# A nanobody against a bacterial ABC transporter domain: design review

The target is a bacterial ABC transporter domain-containing protein, and the sequence here may cover only one domain of it.

Target sequence: MPILHVANVSKSYGKHQILSNVNFSADTGQILGLIGPSGSGKTTLIKLIMGMEVPSTGTVEVLSKKVPNLELLQKIGYMAQSDALYQDLTGLENLSFFASMFLMNKNEQKDRIAYVTHIVQLENAIQKKVLTYSGGMKRRLSLAIALIQNPEILILDEPTVGIDPELRKSIWQELDRLKNDEQKTIVVTTHVMDEAEKCDELTMIREGKVITTGSPQALKEAYQVSNLEDVFLKAGGVSDAHQGPR

Starting nanobody (VHH, 125 residues): QVQLQESGGGLVQPGSSLRLSCAASGFTFEEAFMHWVRQAPGKGPEWVSIIDGDGTDSNYATSVKGRFSISRDNPSKTLYLQMNSLRPEDSAVYYCARLDSYEGSDFKMGHKWYRGQGTQVTVSS

The two are predicted to dock like this:
């Protein structure tokens, strides 16, 4: 049973269509990568899954409930592409605020704050105002916020952009642990193919359309290539490769 | 442009009731989840309540559950907070807030908190 089901979804803003008949699903306990270039519609799709917007056609269901749904906000952890942080508050104050939105008691809040602060390695900075954080520290705090309520589903929009390689590796190790040990379902958007290799399943999107789906290995075999960059190029069509900007 | 303006605060005694209002403009009010947030002097903000776009579902912080009631009137684009059995610890500046503010054709806009100037609630003898 899919924990996330996107069925026949299209989305337009006025006369500008961003998504066209998109279909995909994610199963419990897997990392699904949504892969595509900037402007392919990944962020719009995330907003539809979160219920921040309504699809023009089609449906989105999460945990067998149609979106939007206020109850689902308790069960979905979300890390936006742009940080939604209170810049004039400390990291701890940001975490406490978002924890209170998810109706945790004081003991649960204390435990969750300590845990997520550790996961993203912000212990030494958590008492400082977010205004003083680097871009990478802001991304790490945003990831901690996405984890604060111990959600069943994590939706992470480019979660490692601006984070140095060592910490990026550590974050991916924790995502694997959450998947394997806690059966979390994780949807990650990225344009970095090395990160796509770490996913269990991929959905490749170009110009608002799903162009292929499958595990990294299955896709490389199906398209007879050795890397995901070439899968993306071949799945997008040979004519596109020959007709570039020239 | 998003505009939120809170009103209805004041100085009251413990046990009293107040009703806060928030006038909204510059966005599709009836599609937005709306929040109340409060901030006491020297403390960080505290989330108080959320209500969905059509007003049929809501939730509250444990510190106010059973005493406060969030509501909205979509035709007048107004958000309300009915506060009953007020306590000194409820003293704060109260803000109506919008976490999710996407509207129109700008699909690249991130989400941010929008809030008004706030309205002061003081519960004291």
């Amino acid at each position: 049973m899919p924990i996330l089901h996107v069925a026949n979804v299209s989305k337009s803003y006025g006369k500008h269509q961003i998504l066209s008949n998109v279909n995909f699903s994610a199963d419990t306990g897997q990392i699904l990568g949504l892969i595509g270039p900037s402007g392919s519609g990944k962020t719009t799709l995330i907003k539809l899954i979160m219920g921040m917007e309504v699809p023009s056609t089609g449906t989105v269901e999460v945990l067998s409930k149609k979106v939007p749904n206020l109850e689902l906000l308790q069960k979905i952890g979300y890390m936006a592409q742009s940080d939604a942080l209170y810049q004039d508050l400390t990291g701890l104050e940001n975490l406490s605020f978002f924890a209170s939105m998810f109706l945790m008691n004081k003991n649960e809040q204390k435990d969750r704050i300590a845990y997520v602060t550790h996961i993203v390695q912000l212990e030494n900075a958590i008492q400082k105002k977010v205004l003083t954080y680097s871009g990478g520290m802001k991304r790490r705090l945003s990831l901690a916020i996405a984890l604060i309520q111990n959600p069943e589903i994590l939706i992470l929009d480019e979660p490692t952009v601006g984070i140095d390689p060592e910490l990026r590796k550590s974050i991916w190790q924790e995502l694997d642990r959450l998947k394997n040990d806690e059966q979390k379902t994780i949807v990650v958007t990225t344009h970095v193919m090395d990160e796509a290799e770490k996913c269990d399943e991929l959905t490749m999107i170009r110009e608002g359309k799903v162009i292929t789906t499958g595990s990294p290995q299955a896709l490389k075999e199906a398209y007879q290539v050795s890397n995901l960059e070439d899968v993306f190029l071949k799945a997008g069509g040979v004519s596109d490769a020959h007709q570039g900007p020239r | 442009q998003v505009q939120l303006q809170e009103s209805g605060g004041g100085l009251v005694q413990p046990g009293s009731s107040l009703r806060l209002s928030c006038a909204a403009s510059g966005f599709t009010f009836e599609e937005a989840f709306m929040h109340w947030v409060r901030q006491a002097p020297g403390k960080g903000p505290e989330w108080v309540s959320i209500i969905d776009g059509d007003g049929t579902d809501s939730n509250y912080a444990t510190s106010v559950k059973g005493r406060f009631s969030i509501s909205r009137d979509n035709p007048s684009k107004t958000l309300y907070l009915q506060m009953n059995s007020l306590r000194p610890e409820d003293s704060a500046v109260y803000y109506c807030a919008r976490l999710d503010s996407y509207e129109g054709s700008d699909f690249k806009m991130g989400h941010k908190w929008y809030r008004g100037q706030g309205t002061q609630v003081t519960v004291s003898s």

The site is largely helical and hydrophobic. Binder framework residues V37, P45 and W47, with W113 of CDR3, cover the patch around target F97 and M101. Binder F33 in CDR1 and I50 and D57 in CDR2 gather at target L70, while CDR3 residues D100 and Y102 reach toward target M52 and E53.

All structures are modelled, and every effect on binding is a computed judgment of the interface, not a measurement. Each round changes the template, meaning the best binder so far, and is compared with it.

## The L70 patch and the CDR3 loop

Round 1 makes I50->Y in CDR2, where the isoleucine rests against target L70. Predicted binding is weaker, and the template stays. The variant has no reliable pose, so its contacts are unknown; an aromatic ring may be too bulky here.

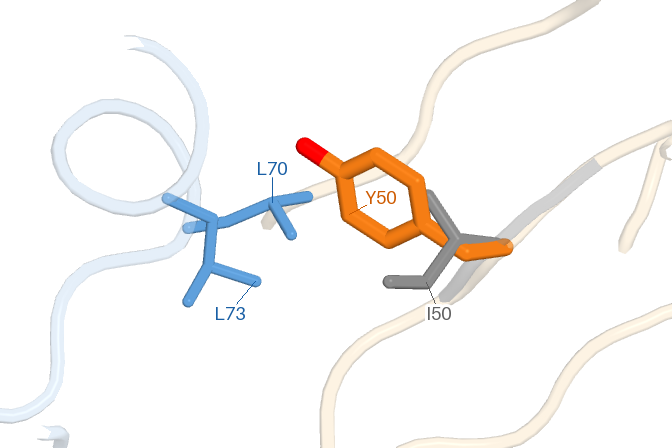
I50->Y overlaid on the template's pose near target L70 and L73, with the old side chain gray, the new one orange and target residues blue. Dashes in these pictures mark polar contacts in a single prediction; the text follows the consensus of the predictions, so the two can differ.

Round 2 tries G104->F at a CDR3 glycine with no lasting target contact. Predicted binding is about the same, so glycine remains. The pose moves and binder P45 meets target Y86, but the phenylalanine finds no stable partner, which may be why it adds nothing.

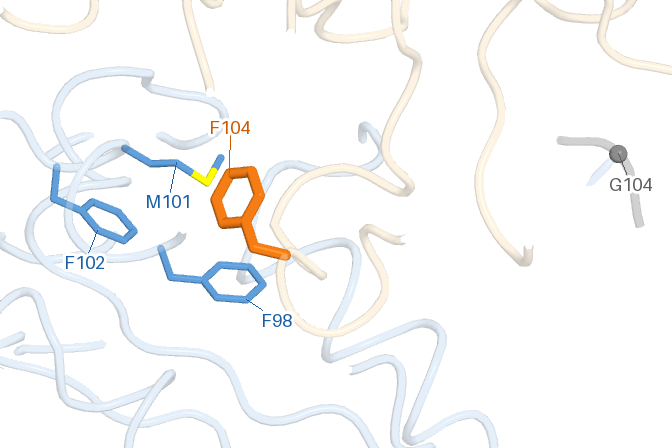
G104->F near target F98, M101 and F102, with the template overlaid on the new pose.

Round 3 pairs I50->L, beside target L70, with D100->N, beside target M52. The variant is predicted to bind worse and is dropped. It cannot be placed on the target with confidence. Altered branching at binder position 50 or lost charge at 100 could each be responsible.

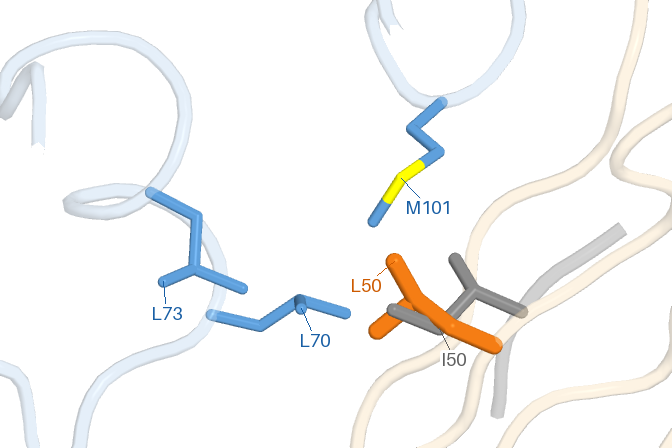
I50->L with target L70, L73 and M101.

Round 4 combines S101->T and K108->G, at CDR3 positions that do not consistently touch the target. The pair is expected to help and enters the template. In a shifted pose, binder T101 lies against target K47, while G108 stays unengaged. The added methyl group may improve packing, or glycine may let the loop settle differently; the two effects cannot be separated.

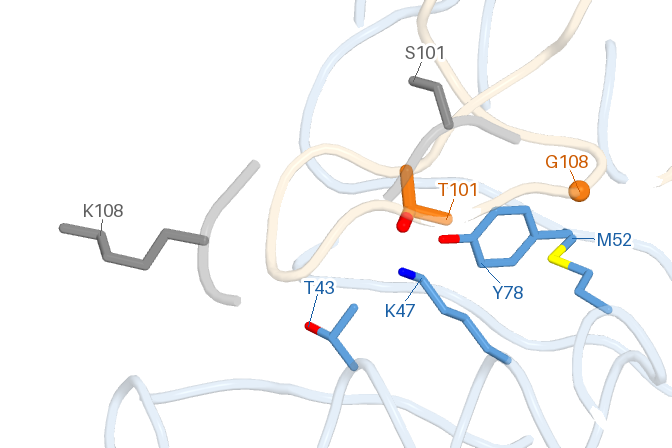
S101->T and K108->G with target T43, K47, M52 and Y78, the earlier binder overlaid on the new pose.

## The CDR2 edge and the middle of CDR3

Round 5 makes D57->E, against target L70, and M109->F, at a CDR3 residue that only grazes target Y78. Predicted binding hardly moves, and neither change is kept. Binder E57 preserves both the charge and the L70 contact, and F109 makes no steady contact, so the interface seems to gain nothing.

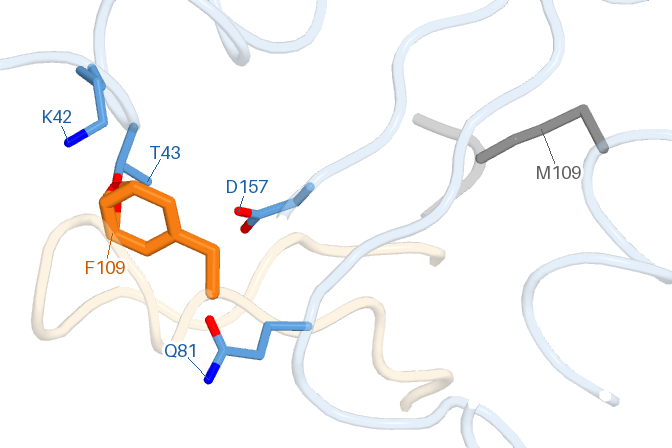
M109->F near target K42, T43, Q81 and D157, with the template overlaid on the new pose.

Round 6 tests Y102->D, replacing a ring that now just brushes target Q81. The variant is predicted to bind about as well, and the template stands. The pose shifts: binder D102 lightly touches target K47, the T101 backbone hydrogen-bonds to that lysine, and binder F107 meets target L73. These gains do not explain the flat result.

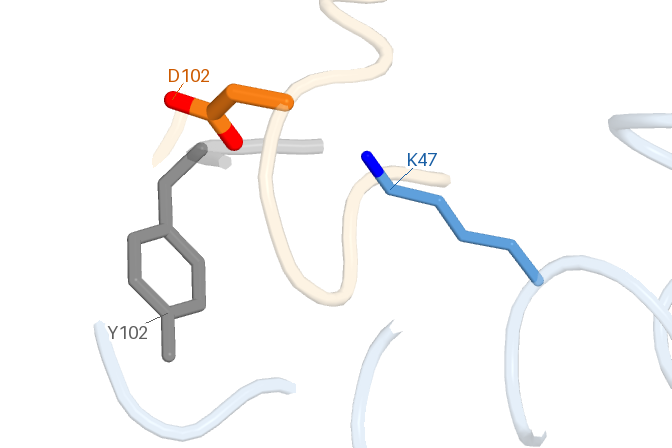
Y102->D beside target K47, with the template overlaid on the new pose.

In round 7, F107->Y adds a hydroxyl to a CDR3 ring lacking a regular partner. It is expected neither to help nor to hurt, and is not retained. In an altered pose, binder Y107 contacts target E158, and binder Y102 hydrogen-bonds to target D83. Binder M109 reaches target I46 and pairs backbones with Q81. Here too, a richer set of contacts does not mean stronger predicted binding.

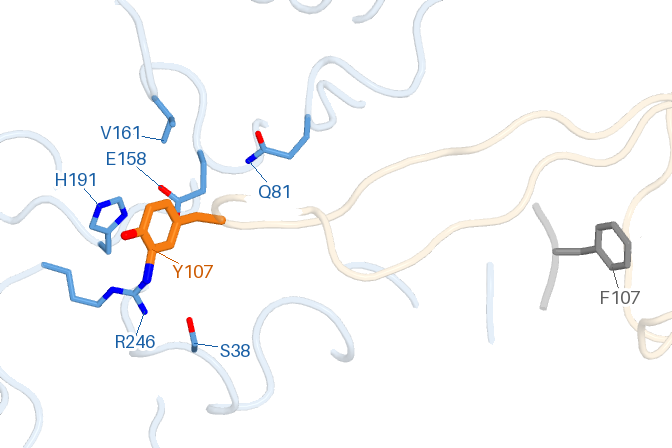
F107->Y near target S38, Q81, E158 and H191, with the template overlaid on the new pose.

Round 8 brings together N59->P in CDR2 and Y102->R. The asparagine skims target L70 and Q74, and the tyrosine skims target Q81. Predicted binding is far weaker, so both are discarded. No dependable pose emerges. Proline may distort the CDR2 strand, or arginine may be unwelcome near target K47, but neither change is tested alone.

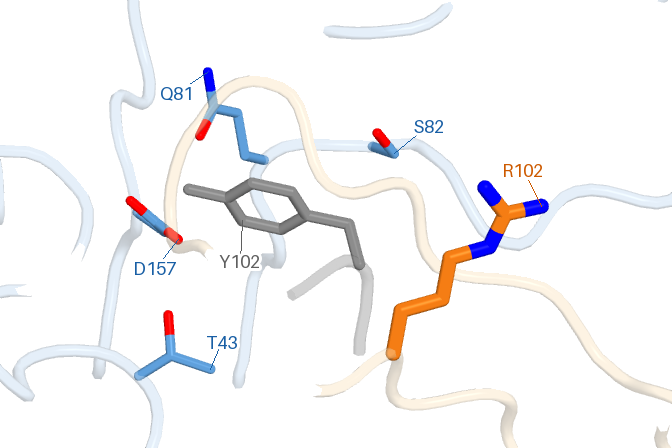
Y102->R overlaid on the template's pose near target T43, Q81, S82 and D157.

## The K47 pocket and the L70 patch

Round 9 makes T101->I, where the threonine leans on target K47. This variant is predicted to bind far better and becomes the template. Binder I101 nestles among target T43, K47, M52 and Y78, with a backbone hydrogen bond to K47. The pose also shifts, giving binder E31 a salt bridge to target K11, plus packing against target V54 and a hydrogen bond to its backbone. The larger, nonpolar side chain probably fills a pocket lined by methionine, tyrosine and the lysine's hydrocarbon stem.

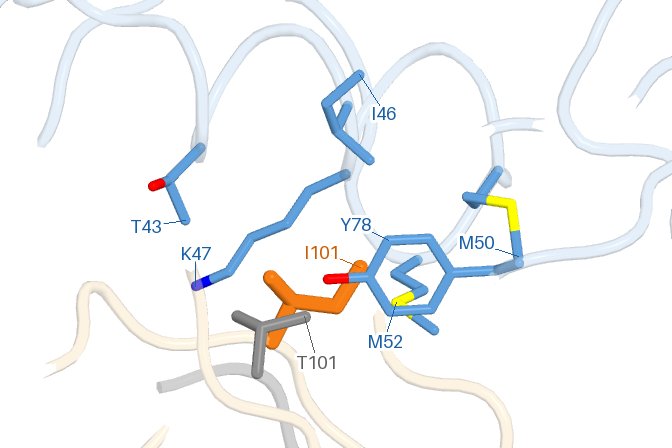
T101->I among target T43, I46, K47, M50, M52 and Y78.

Round 10 shortens a side chain touching target L70 with I50->V. Predicted binding is much weaker, and isoleucine stays. Valine still reaches L70, while binder F33 trades target G51 for P68. These small differences hardly explain so large a loss, though isoleucine's exact shape may help position F33.

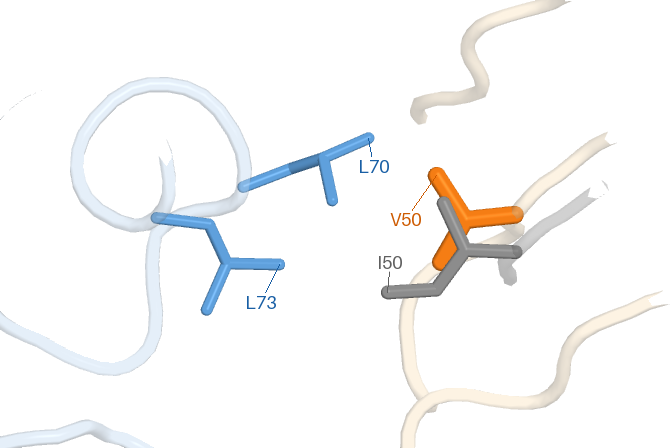
I50->V beside target L70 and L73.

## The A80 loop and the CDR1 edge

Round 11 introduces H111->M in CDR3. The histidine contacts target Y78, A80 and A84, and shares a backbone hydrogen bond with A84. Predicted binding is stronger, and the change is carried forward. Binder M111 keeps Y78 and A80 but loses the A84 interactions. The contacts alone do not account for the gain; a flexible, nonpolar chain may simply fit this surface better.

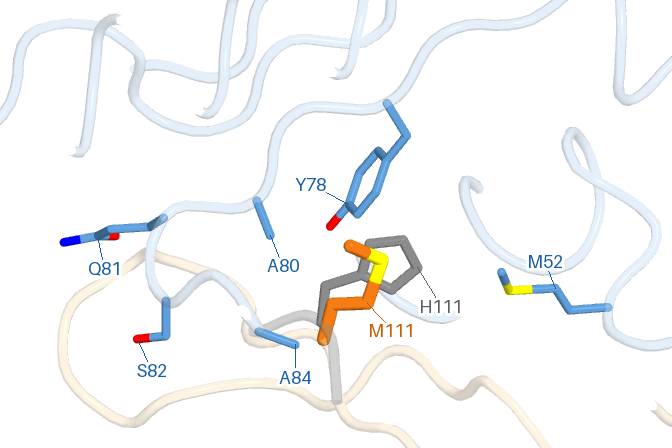
H111->M with target M52, Y78, A80 and A84.

Round 12 joins E31->N with S58->T. Binder E31 forms a salt bridge with target K11 and engages V54, but lies near the like-charged E53; binder S58 in CDR2 grazes target L70. Predicted binding is essentially unchanged, and the template holds. N31 keeps only the V54 packing, T58 still grazes L70, and binder D100 no longer sits close to target E53. Reduced repulsion may offset the lost salt bridge and hydrogen bond.

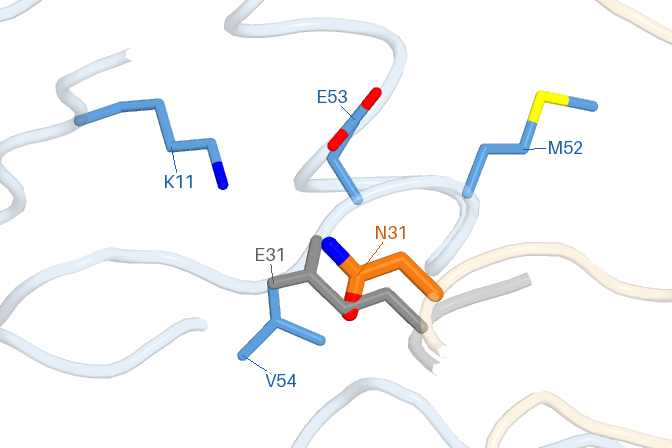
E31->N with target K11, M52, E53 and V54.

Round 13 makes G110->K at a CDR3 glycine in light contact with target A80. The expected effect on binding is neutral, so glycine is retained. The lysine brushes target A80 and S82, and binder M109 picks up target K42. The long side chain probably remains mostly in solvent.

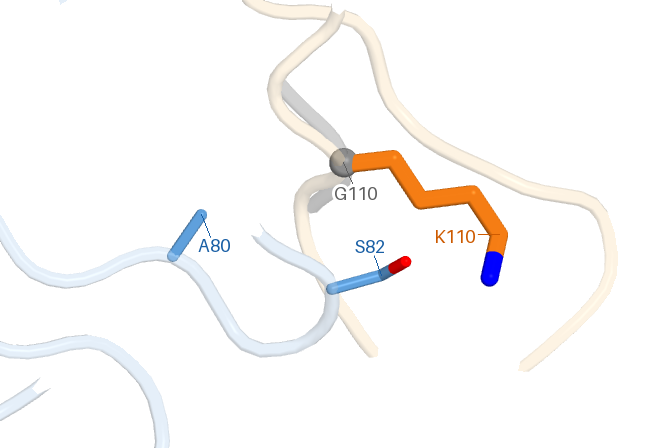
G110->K beside target A80 and S82.

Round 14 combines Y102->R and M109->Y. Binder Y102 only skims target T43, whereas M109 now sits against target T43, I46 and D157, its backbone hydrogen-bonded to Q81 and D157. The pair is expected to hurt binding and is set aside. R102 has no stable contact, and Y109 retains only T43. Binder I101 also touches target T43, but binder E103 loses its hydrogen bond to target S38. A rigid ring may fit poorly where methionine has settled, although the arginine could share the blame.

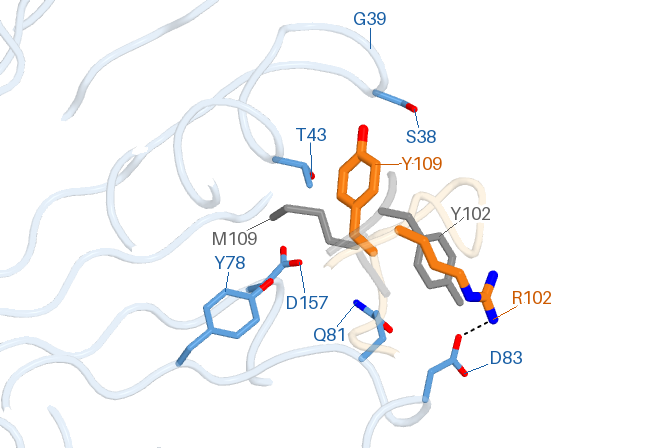
M109->Y and Y102->R with target S38, T43, Y78, Q81 and D157.

## The whole interface

The best design is the template from round 11, which differs from the start by S101->I, K108->G and H111->M. It is predicted to bind far better than the start, and its interface is modelled with confidence.

Its sequence: QVQLQESGGGLVQPGSSLRLSCAASGFTFEEAFMHWVRQAPGKGPEWVSIIDGDGTDSNYATSVKGRFSISRDNPSKTLYLQMNSLRPEDSAVYYCARLDIYEGSDFGMGMKWYRGQGTQVTVSS

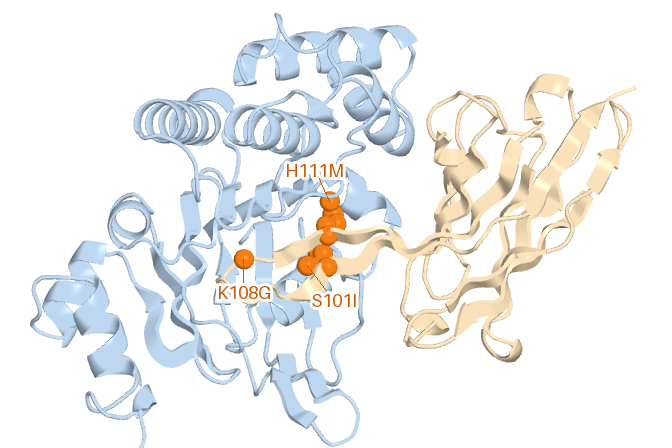
The whole complex, with the target pale blue, the binder pale orange and side chains that differ from the start as orange spheres.

The predictions favor a broad hydrophobic face. Binder V37, P45, W47 and W113 surround target F97, though none is varied here, and binder F33 and I50 cover target L70. Position 50 appears to need isoleucine: tyrosine and valine each weaken predicted binding, as does leucine paired with D100->N.

In CDR3, the favored side chains are nonpolar ones around target Y78: isoleucine at binder position 101 above all, and methionine at 111. Binder M109 is worth keeping against target T43 and I46. Polar contacts border this core, linking binder D100 to target K47, E103 to target S38 and E31 to target K11, although the last looks replaceable.

The changes tried at binder positions 57, 58, 104, 107 and 110 bring no predicted benefit. Besides replacing I50, the predictions argue against Y102->R combined with either N59->P or M109->Y. They favor a close nonpolar fit in the pockets over added bulk or charge at the edges.